# Reading a nanobody interface on ribosome silencing factor, one substitution at a time

The target is a bacterial ribosome silencing factor, or possibly one domain of it. Proteins of this family bind the large ribosomal subunit and keep it from joining the small one.

Target sequence: MTDLSLQPYIDSIVSLLDEKKVEDIRTYFVAETSWMTDYVIVSTIKNSVHAKSVLVQLEQFFHKMDKSDVVYSHPRVTGDPNSGWIILDANSVVVHCLDDDSRNFYNIDALFEKQGNVHYF

The binder is a nanobody, a single antibody domain that reaches its target mainly through three loops, CDR1, CDR2 and CDR3.

Starting design: QVQLQESGGGLVQAGGSLRLSCAASGTLDNVLSYGWYRQAPGKEREFVAAINWEGSLRYADSVKGRFTISRDNAKNTVYLQMNSLKPEDTAVYYCAVEKLLGLVIGRKTYWGQGTQVTVSS

This is the structural model for those sequences.
Amino acid sequence: MTDLSLQPYIDSIVSLLDEKKVEDIRTYFVAETSWMTDYVIVSTIKNSVHAKSVLVQLEQFFHKMDKSDVVYSHPRVTGDPNSGWIILDANSVVVHCLDDDSRNFYNIDALFEKQGNVHYF
Amino acid sequence: QVQLQESGGGLVQAGGSLRLSCAASGTLDNVLSYGWYRQAPGKEREFVAAINWEGSLRYADSVKGRFTISRDNAKNTVYLQMNSLKPEDTAVYYCAVEKLLGLVIGRKTYWGQGTQVTVSS
Repeated sequence: MTDLSLQPYIDSIVSLLDEKKVEDIRTYFVAETSWMTDYVIVSTIKNSVHAKSVLVQLEQFFHKMDKSDVVYSHPRVTGDPNSGWIILDANSVVVHCLDDDSRNFYNIDALFEKQGNVHYF
Repeated sequence: QVQLQESGGGLVQAGGSLRLSCAASGTLDNVLSYGWYRQAPGKEREFVAAINWEGSLRYADSVKGRFTISRDNAKNTVYLQMNSLKPEDTAVYYCAVEKLLGLVIGRKTYWGQGTQVTVSS
């Protein structure tokens, strides 16, 4: 069961990632298996320069939003563009951006899917 | 939250073999990988080998074909079989565990205390 109040934000984030040529964008609805967040978006970045550009665009997207307790306008960022894996935690939405090597080795898509298709974790 | 204890280091002649062990305990949910790293005097810590949560393996080029990583899930123990040792393999070897904190928030690497491997010519 999805939370329709967040769908416009998810659609906008996915569109932004697609516009920035981020690949293999997958969205997992995890609200029924996680108390920490509702949606996880996983995507593939090409290199550190691409990761830096995507990070800037994502931060700008969140900063333009009205203040909300549900989706933070100032997401917490872990990792850095040079590490090949960054995570933006905006409370009810978390965005993972990984390079291809990291995504293939850690296989976090299978880890999330192990919890269920639309009920990851 | 994760404790790692390495064993199996020591002094060995060039061409010899050693087997390192790393016993993991504590909170081991959402483990992404177990790994071995090493640090020689005056150098940065470098990657040696890793096994992901599904059993997929990675090796540094300098050890490929000589070292084998393996895991015993029942004992939460990871091993590094080191064959055809060279003086250049002399280092402190560290066990590492990478896991996601919670289901989606971020990743964390936990390190052991290290075990010395010395390869004499």

Residues are numbered sequentially along each chain as shown, not by an antibody scheme. No binding was measured here: the structures and the effect of every change are computed predictions.

In the starting model, CDR2 sits on a target stretch running from Asp101 to Leu111. The binder's Ala50 and Asn52 lie against Phe105, Trp53 covers Ala110 and Leu111, Glu54 hydrogen-bonds to Asn107, and Arg58 forms a salt bridge with Asp101. In CDR1, Leu32 rests on the target's Trp85 and Tyr106. CDR3 spreads over a neighboring patch: Leu100 and Arg107 meet Trp85, Glu98 hydrogen-bonds to Tyr106, Val104 touches Thr37 and Val40, and Ile105 touches Met36.

Each round makes one substitution in the parent sequence, the best design so far. A variant predicted to bind better becomes the new parent; otherwise the parent stays.

## Round 1: Ser56Asn

Ser56 is in CDR2, at the rim of the interface, where it only grazes the target's Phe105. Ser56Asn replaces a small polar side chain with a larger polar one.

Carrying Ser56Asn, the binder is predicted to be essentially unchanged in binding relative to the parent sequence, which stays in place. Asn56 also just grazes Phe105. With so little contact before or after, a polar swap here probably has little to act on.

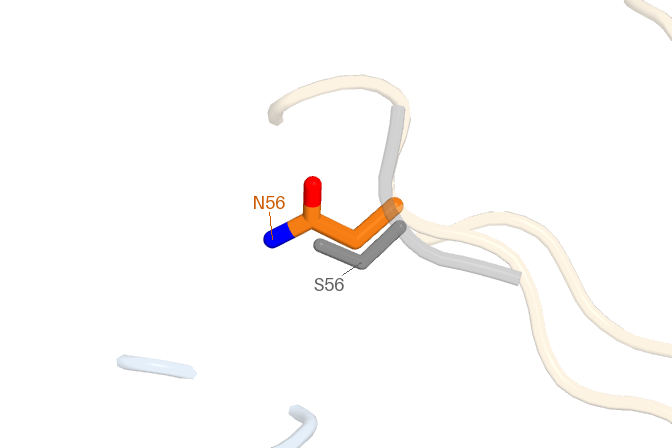
Close-up of Ser56Asn, with the old side chain in gray and the new one in orange; no target residue, which would be blue, is close enough to be drawn. Here and below, any dashes link polar atoms that lie close in one sampled model; only those that persist from model to model count as bonds in the text.

## Round 2: Leu100Lys

Leu100, in CDR3, lays its greasy side chain against the target's Trp85. Leu100Lys puts a long, positively charged side chain there instead.

The binding outlook for Leu100Lys is likely negative, with a large predicted loss, so the parent sequence is kept. The model cannot place Lys100 with confidence, and the contact with Trp85 is no longer seen. A likely reason is that a charged group is a poor replacement for a hydrophobic one against this aromatic surface.

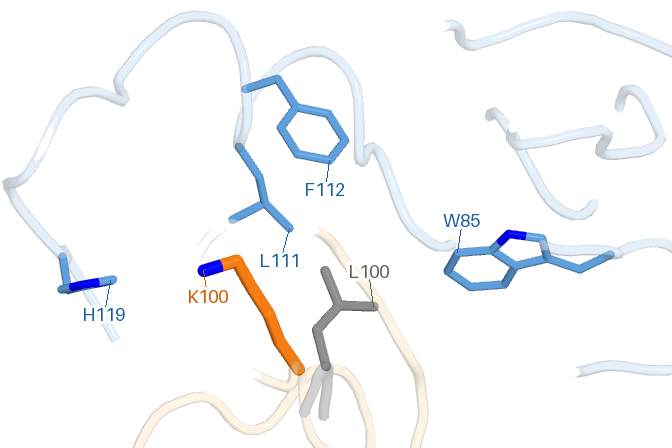
Close-up of Leu100Lys near the target's Trp85, Leu111, Phe112 and His119.

## Round 3: Trp53Ala

Trp53, in CDR2, covers the target's Ala110 and Leu111, and its side chain hydrogen-bonds to the backbone of Tyr106. Trp53Ala cuts that large aromatic group down to a single methyl.

The Trp53Ala variant's predicted affinity for the target decreases, and the parent sequence stands. Ala53 has no reliable placement in the model. Alanine is too small to cover the same surface and has no side-chain group for the hydrogen bond, which probably explains the loss.

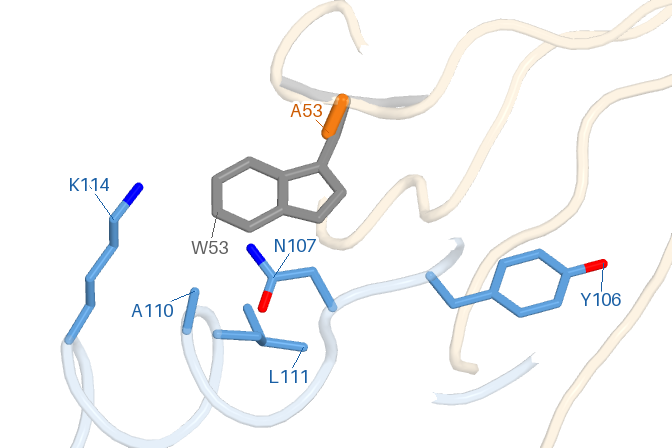
Close-up of Trp53Ala near the target's Tyr106, Asn107, Ala110, Leu111 and Lys114.

## Round 4: Ile105Val

Ile105 is in CDR3, where it touches the target's Met36. Ile105Val trims the side chain slightly and keeps it branched and hydrophobic.

Ile105Val is probably a neutral change as far as the prediction goes, and the parent sequence is not replaced. Val105 makes only light contact with Met36, Thr78 and Asp89. The two side chains are close in size and character, which may be why the model hardly separates them.

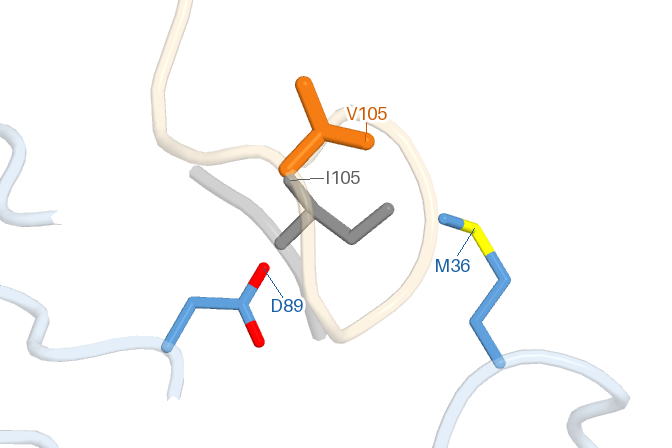
Close-up of Ile105Val beside the target's Met36 and Asp89.

## Round 5: Leu32Ser

Leu32 is the main CDR1 contact, resting on both Trp85 and Tyr106 of the target. Leu32Ser swaps it for a small polar residue.

The Leu32Ser variant is expected to lose a great deal of affinity for the target, so the parent sequence remains. Ser32 has no dependable position in the model. Serine offers much less hydrophobic surface to the two aromatic rings, the probable source of the damage.

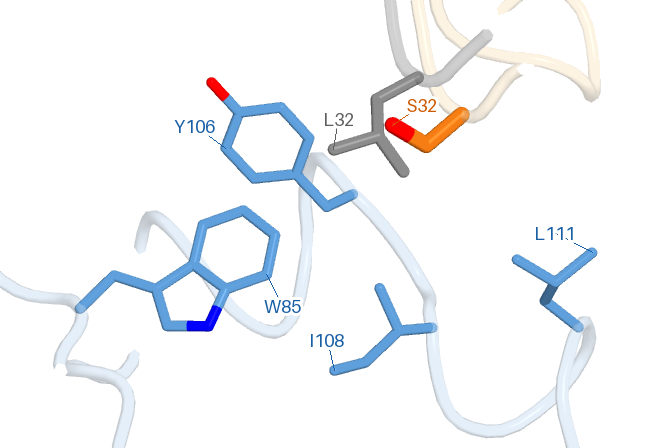
Close-up of Leu32Ser near the target's Trp85, Tyr106, Ile108 and Leu111.

## Round 6: Gly106Glu

Gly106, late in CDR3, has no side chain and only skims the target's Thr78 and Ile87. Gly106Glu adds a long, negatively charged one.

Placed in the parent sequence, Gly106Glu is predicted to shift binding favorably, and it is carried forward. Glu106 now rests against Thr78. Elsewhere, the binder's Asn30 and Leu103 reach the target's Trp35, and Ser33 reaches Tyr106. The new side chain gives this spot something to touch Thr78 with, a plausible gain, though the other shifts may contribute.

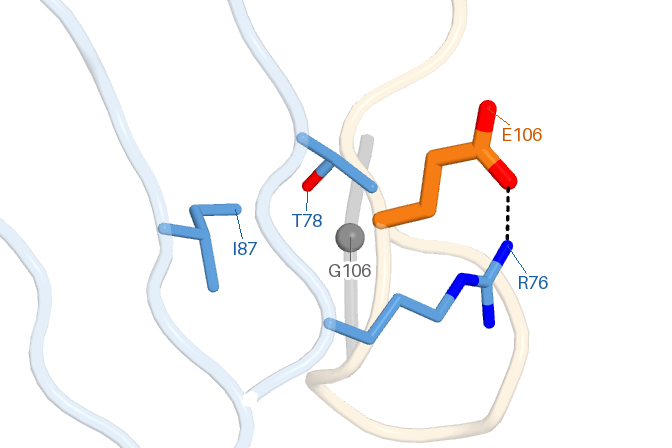
Close-up of Gly106Glu near the target's Arg76, Thr78 and Ile87.

## Round 7: Ile105Ala

In the new parent sequence, Ile105 lies against the target's Arg76 and Asp89, and its backbone hydrogen-bonds to Thr78. Ile105Ala removes most of the side chain.

Carrying Ile105Ala, the binder is predicted to bind about as well as the parent sequence, which is retained. Ala105 keeps the backbone hydrogen bond and the contact with Asp89 but gives up Arg76. Around it, Leu100 moves from Trp85 to Phe112, Val104 gains Val40, Asn30 leaves Trp35 and Leu103 leaves Met36. The surviving backbone bond, which needs no particular side chain, may help explain the tolerance.

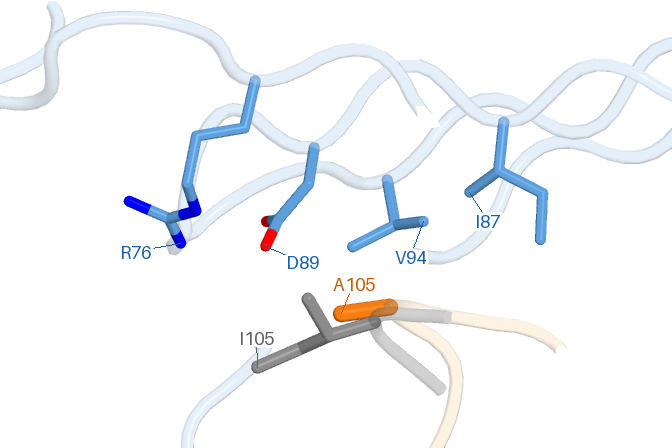
Close-up of Ile105Ala near the target's Arg76, Ile87, Asp89 and Val94.

## Round 8: Leu103Gly

Leu103, in the middle of CDR3, touches the target's Trp35 and Met36. Leu103Gly takes the side chain away entirely.

The predicted binding outlook for Leu103Gly is likely positive, and it joins the parent sequence. Gly103 now makes a backbone hydrogen bond to Gln115. Leu100 trades Trp85 for His96 and Phe112, Val104 trades Trp35 for Met36, and Asn30 lets go of Trp35. Perhaps removing the bulk lets the loop come closer here, although the contacts alone don't prove it.

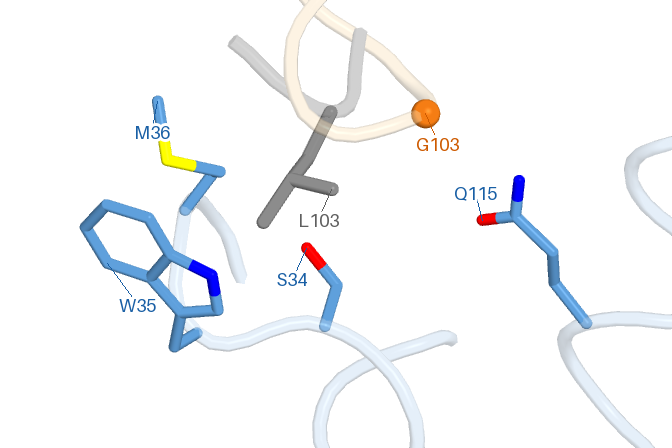
Close-up of Leu103Gly near the target's Ser34, Trp35, Met36 and Gln115.

## Round 9: Glu106Lys

Glu106, introduced in round 6, rests against the target's Thr78. Glu106Lys keeps a long side chain but reverses its charge from negative to positive.

The Glu106Lys variant's modelled affinity for the target decreases, and Glu106 stays in the parent sequence. Lys106 still touches Thr78, so the listed contact cannot account for the difference. Charge is the likelier cause, since the target's positively charged Arg76 is close by.

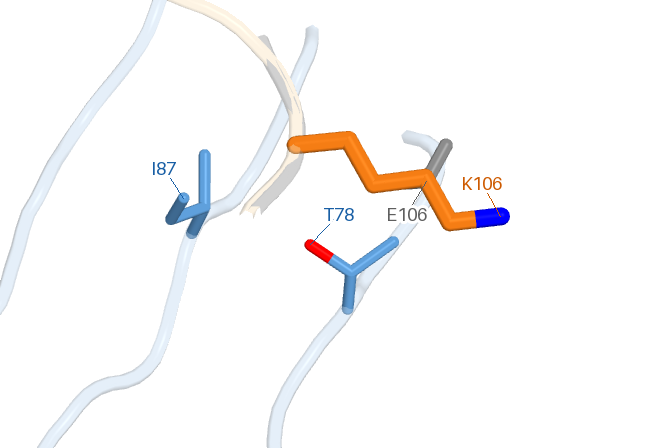
Close-up of Glu106Lys beside the target's Thr78 and Ile87.

## Round 10: Asn52Asp

Asn52, in CDR2, lies against the target's Phe105, and its side chain hydrogen-bonds to that residue's backbone. Asn52Asp is nearly the same size but swaps a neutral amide for a negatively charged acid.

Asn52Asp is probably a worse binder by this prediction, and the parent sequence is kept. Asp52 still touches Phe105, but the hydrogen bond is gone. That lost bond is the simplest explanation, as the overall shape barely changes.

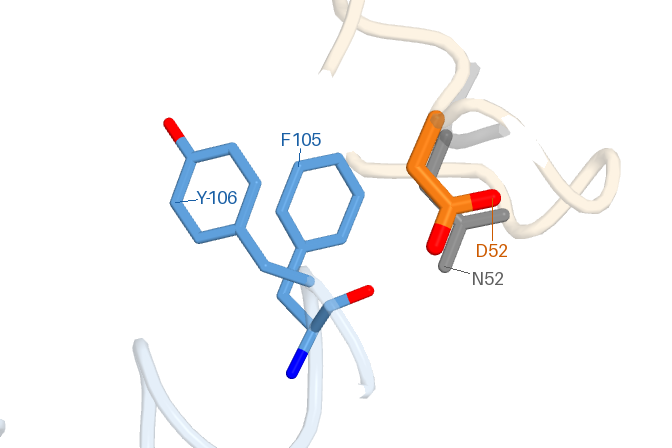
Close-up of Asn52Asp beside the target's Phe105 and Tyr106.

## Round 11: Trp53Gln

Trp53 still covers Ala110 and Leu111 and hydrogen-bonds to the backbone of Tyr106. Trp53Gln tests a mid-sized polar side chain that could, in principle, form hydrogen bonds of its own.

The Trp53Gln variant is expected to lose affinity for the target, so tryptophan remains in the parent sequence. Gln53 settles into no lasting contact, and Ile105 also drops its contact with Asp89. As with alanine, the broad aromatic surface is missing, and glutamine's polar group does not appear to make up for it.

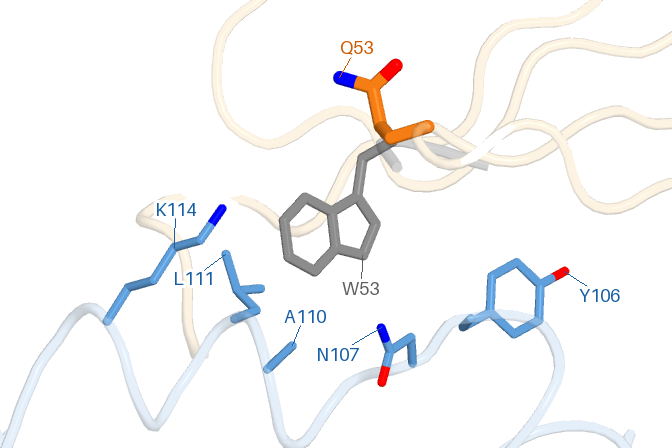
Close-up of Trp53Gln near the target's Tyr106, Asn107, Ala110, Leu111 and Lys114.

## Round 12: Gly102Leu

Gly102, in CDR3, passes close to the target's Ser34 and Met36 with only light contact. Gly102Leu adds a bulky hydrophobic side chain.

Placed in the parent sequence, Gly102Leu is predicted to shift binding unfavorably, and it is not adopted. Leu102 brushes Ser34, Trp35 and Met36 without settling on any of them. Meanwhile, Leu100 moves from His96 to Trp35, and Val104 loses Met36 and Thr37. The added bulk may push the loop out of a better arrangement.

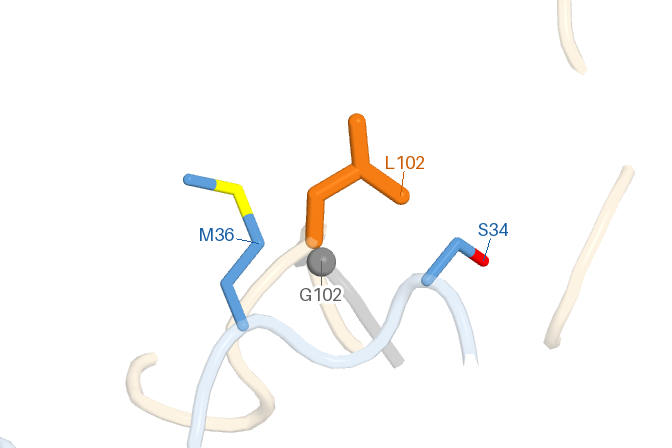
Close-up of Gly102Leu beside the target's Ser34 and Met36.

## Round 13: Leu32Ala

Leu32 holds its place on the target's Trp85 and Tyr106. Leu32Ala stays nonpolar but is much smaller.

Carrying Leu32Ala, the binder is predicted to be severely impaired in binding relative to the parent sequence, which is unchanged. Ala32 still touches both aromatic residues, but the salt bridge from Arg58 to Asp101 disappears. Leu100 returns to Trp85, leaving His96 and Phe112, while Ile105 gains Val94 and Arg107 gains a hydrogen bond to Ser83. Alanine probably covers too little of the aromatic surface, even though it is nonpolar.

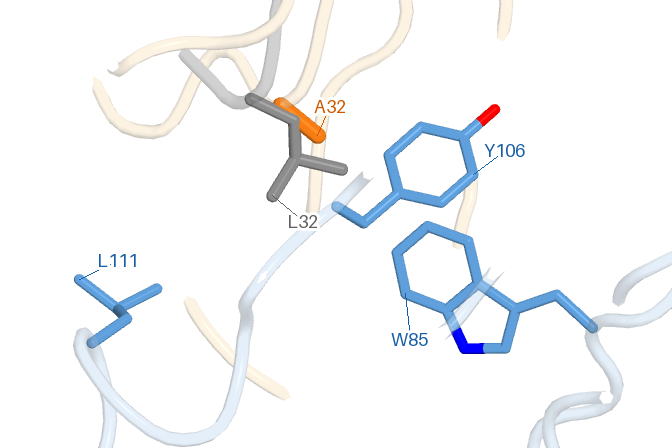
Close-up of Leu32Ala near the target's Trp85, Tyr106 and Leu111.

## Round 14: Val104Tyr

Val104, in CDR3, touches the target's Met36, Thr37, Val40 and Phe112, and its backbone hydrogen-bonds to His96. Val104Tyr brings in a large aromatic ring with a hydroxyl group.

The predicted binding outlook for Val104Tyr is likely positive, and tyrosine enters the parent sequence. Tyr104 rests on Val30, Val40 and Phe112, hydrogen-bonds to Thr33 and Gln115, and keeps the backbone bond to His96. Nearby, Asn30 hydrogen-bonds to Gln115, Gly103 makes a backbone hydrogen bond to Thr37, Leu100 swaps His96 for Trp85, and Ile105 leaves Met36. Tyrosine suits a patch that is part greasy, part polar, which likely favors it.

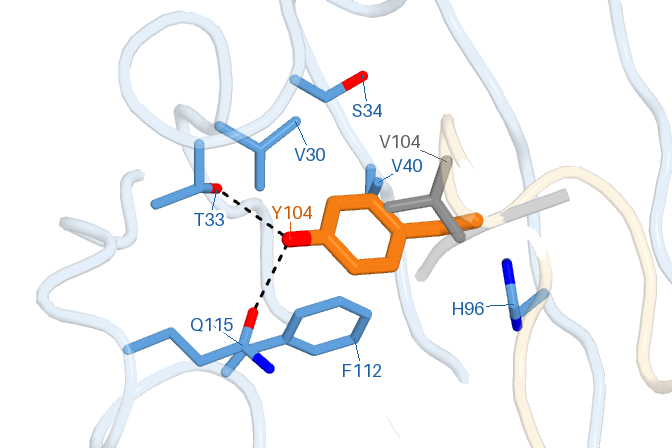
Close-up of Val104Tyr near the target's Val30, Thr33, Ser34, Val40, His96, Phe112 and Gln115.

## Round 15: Tyr104Leu

Tyr104 now combines hydrophobic contact with hydrogen bonds to the target's Thr33 and Gln115. Tyr104Leu keeps a sizable greasy side chain but loses the ring and the hydroxyl.

The Tyr104Leu variant's predicted affinity for the target drops sharply, and the parent sequence keeps its tyrosine. Leu104 still touches Val30, Val40 and Phe112 and retains the backbone bond to His96, but the bonds to Thr33 and Gln115 are lost. So are Gly103's bond to Thr37 and Arg107's to Tyr106, while Ile105 gains Met36 and Val94. Greasy contact alone seems not to be enough here.

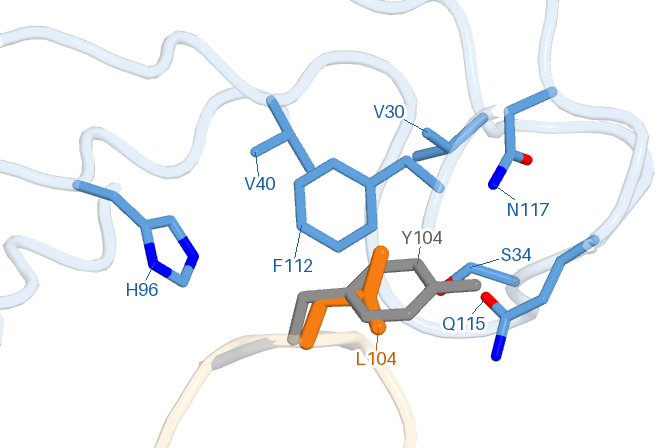
Close-up of Tyr104Leu near the target's Val30, Ser34, Val40, His96, Phe112, Gln115 and Asn117.

## Round 16: Gly102Arg

Gly102 now only skims the target's Met36. Gly102Arg adds a long, positively charged side chain.

Gly102Arg is probably a worse binder, according to the prediction, and glycine is kept. Arg102 makes only glancing contact with Thr33, Ser34 and Trp35. Like leucine, it adds bulk without a firm contact in return, a reasonable guess at the cause.

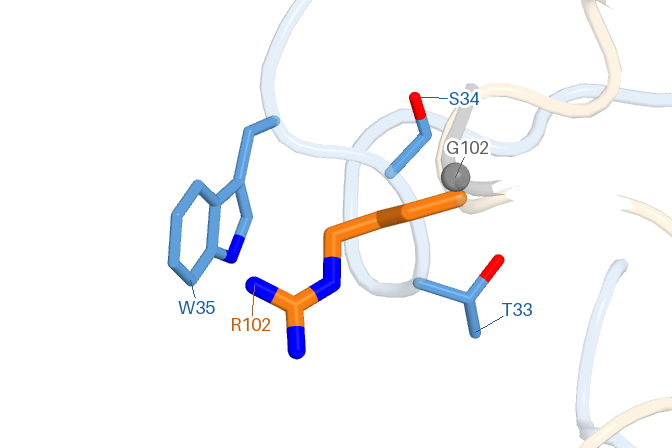
Close-up of Gly102Arg near the target's Thr33, Ser34 and Trp35.

## The final design

The best design carries Gly106Glu, Leu103Gly and Val104Tyr, all in CDR3, and is predicted to bind far better than the starting one.

Final design: QVQLQESGGGLVQAGGSLRLSCAASGTLDNVLSYGWYRQAPGKEREFVAAINWEGSLRYADSVKGRFTISRDNAKNTVYLQMNSLKPEDTAVYYCAVEKLLGGYIERKTYWGQGTQVTVSS

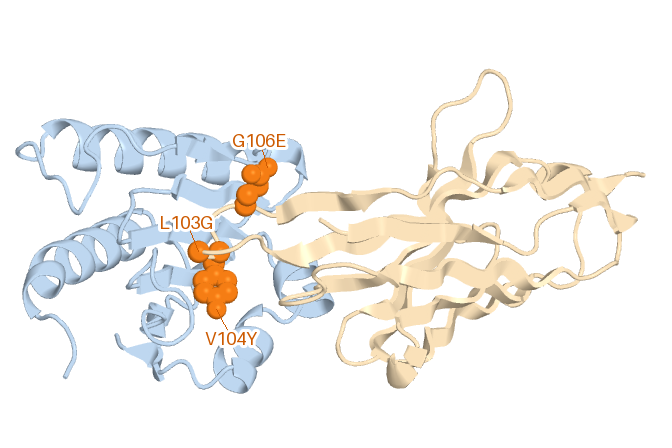
The whole final complex, with the target in pale blue, the binder in pale orange and the side chains that differ from the start as orange spheres.

## What this target wants from a binder

The predictions favor a greasy anchor on the target's Trp85 and Tyr106. Leucine at binder position 32 fills that role, and both serine and alanine cost a great deal. Leucine at position 100 belongs to the same hydrophobic patch, where lysine fares badly.

Over Ala110 and Leu111, position 53 favors a broad aromatic: tryptophan outperforms both alanine and glutamine. Position 52 favors asparagine, whose hydrogen bond to the backbone of Phe105 is lost with aspartate. Arg58 and Glu54 pair with Asp101 and Asn107 in the final model, but neither was varied, so their importance is only suggested.

In CDR3, position 104 favors tyrosine, which joins greasy contact to hydrogen bonds with Thr33 and Gln115; valine and leucine both do worse. Position 106 favors a negative charge over either no side chain or a positive one. Glycine is preferred at 102 over leucine and arginine, and at 103 over leucine, the only alternative tried there. Positions 56 and 105 look forgiving, at least for the few substitutions tested.

What to avoid, then, is shrinking the hydrophobic anchors, placing a positive charge at 100 or 106, and crowding the glycines at 102 and 103. All of this remains a set of predictions until binding is measured.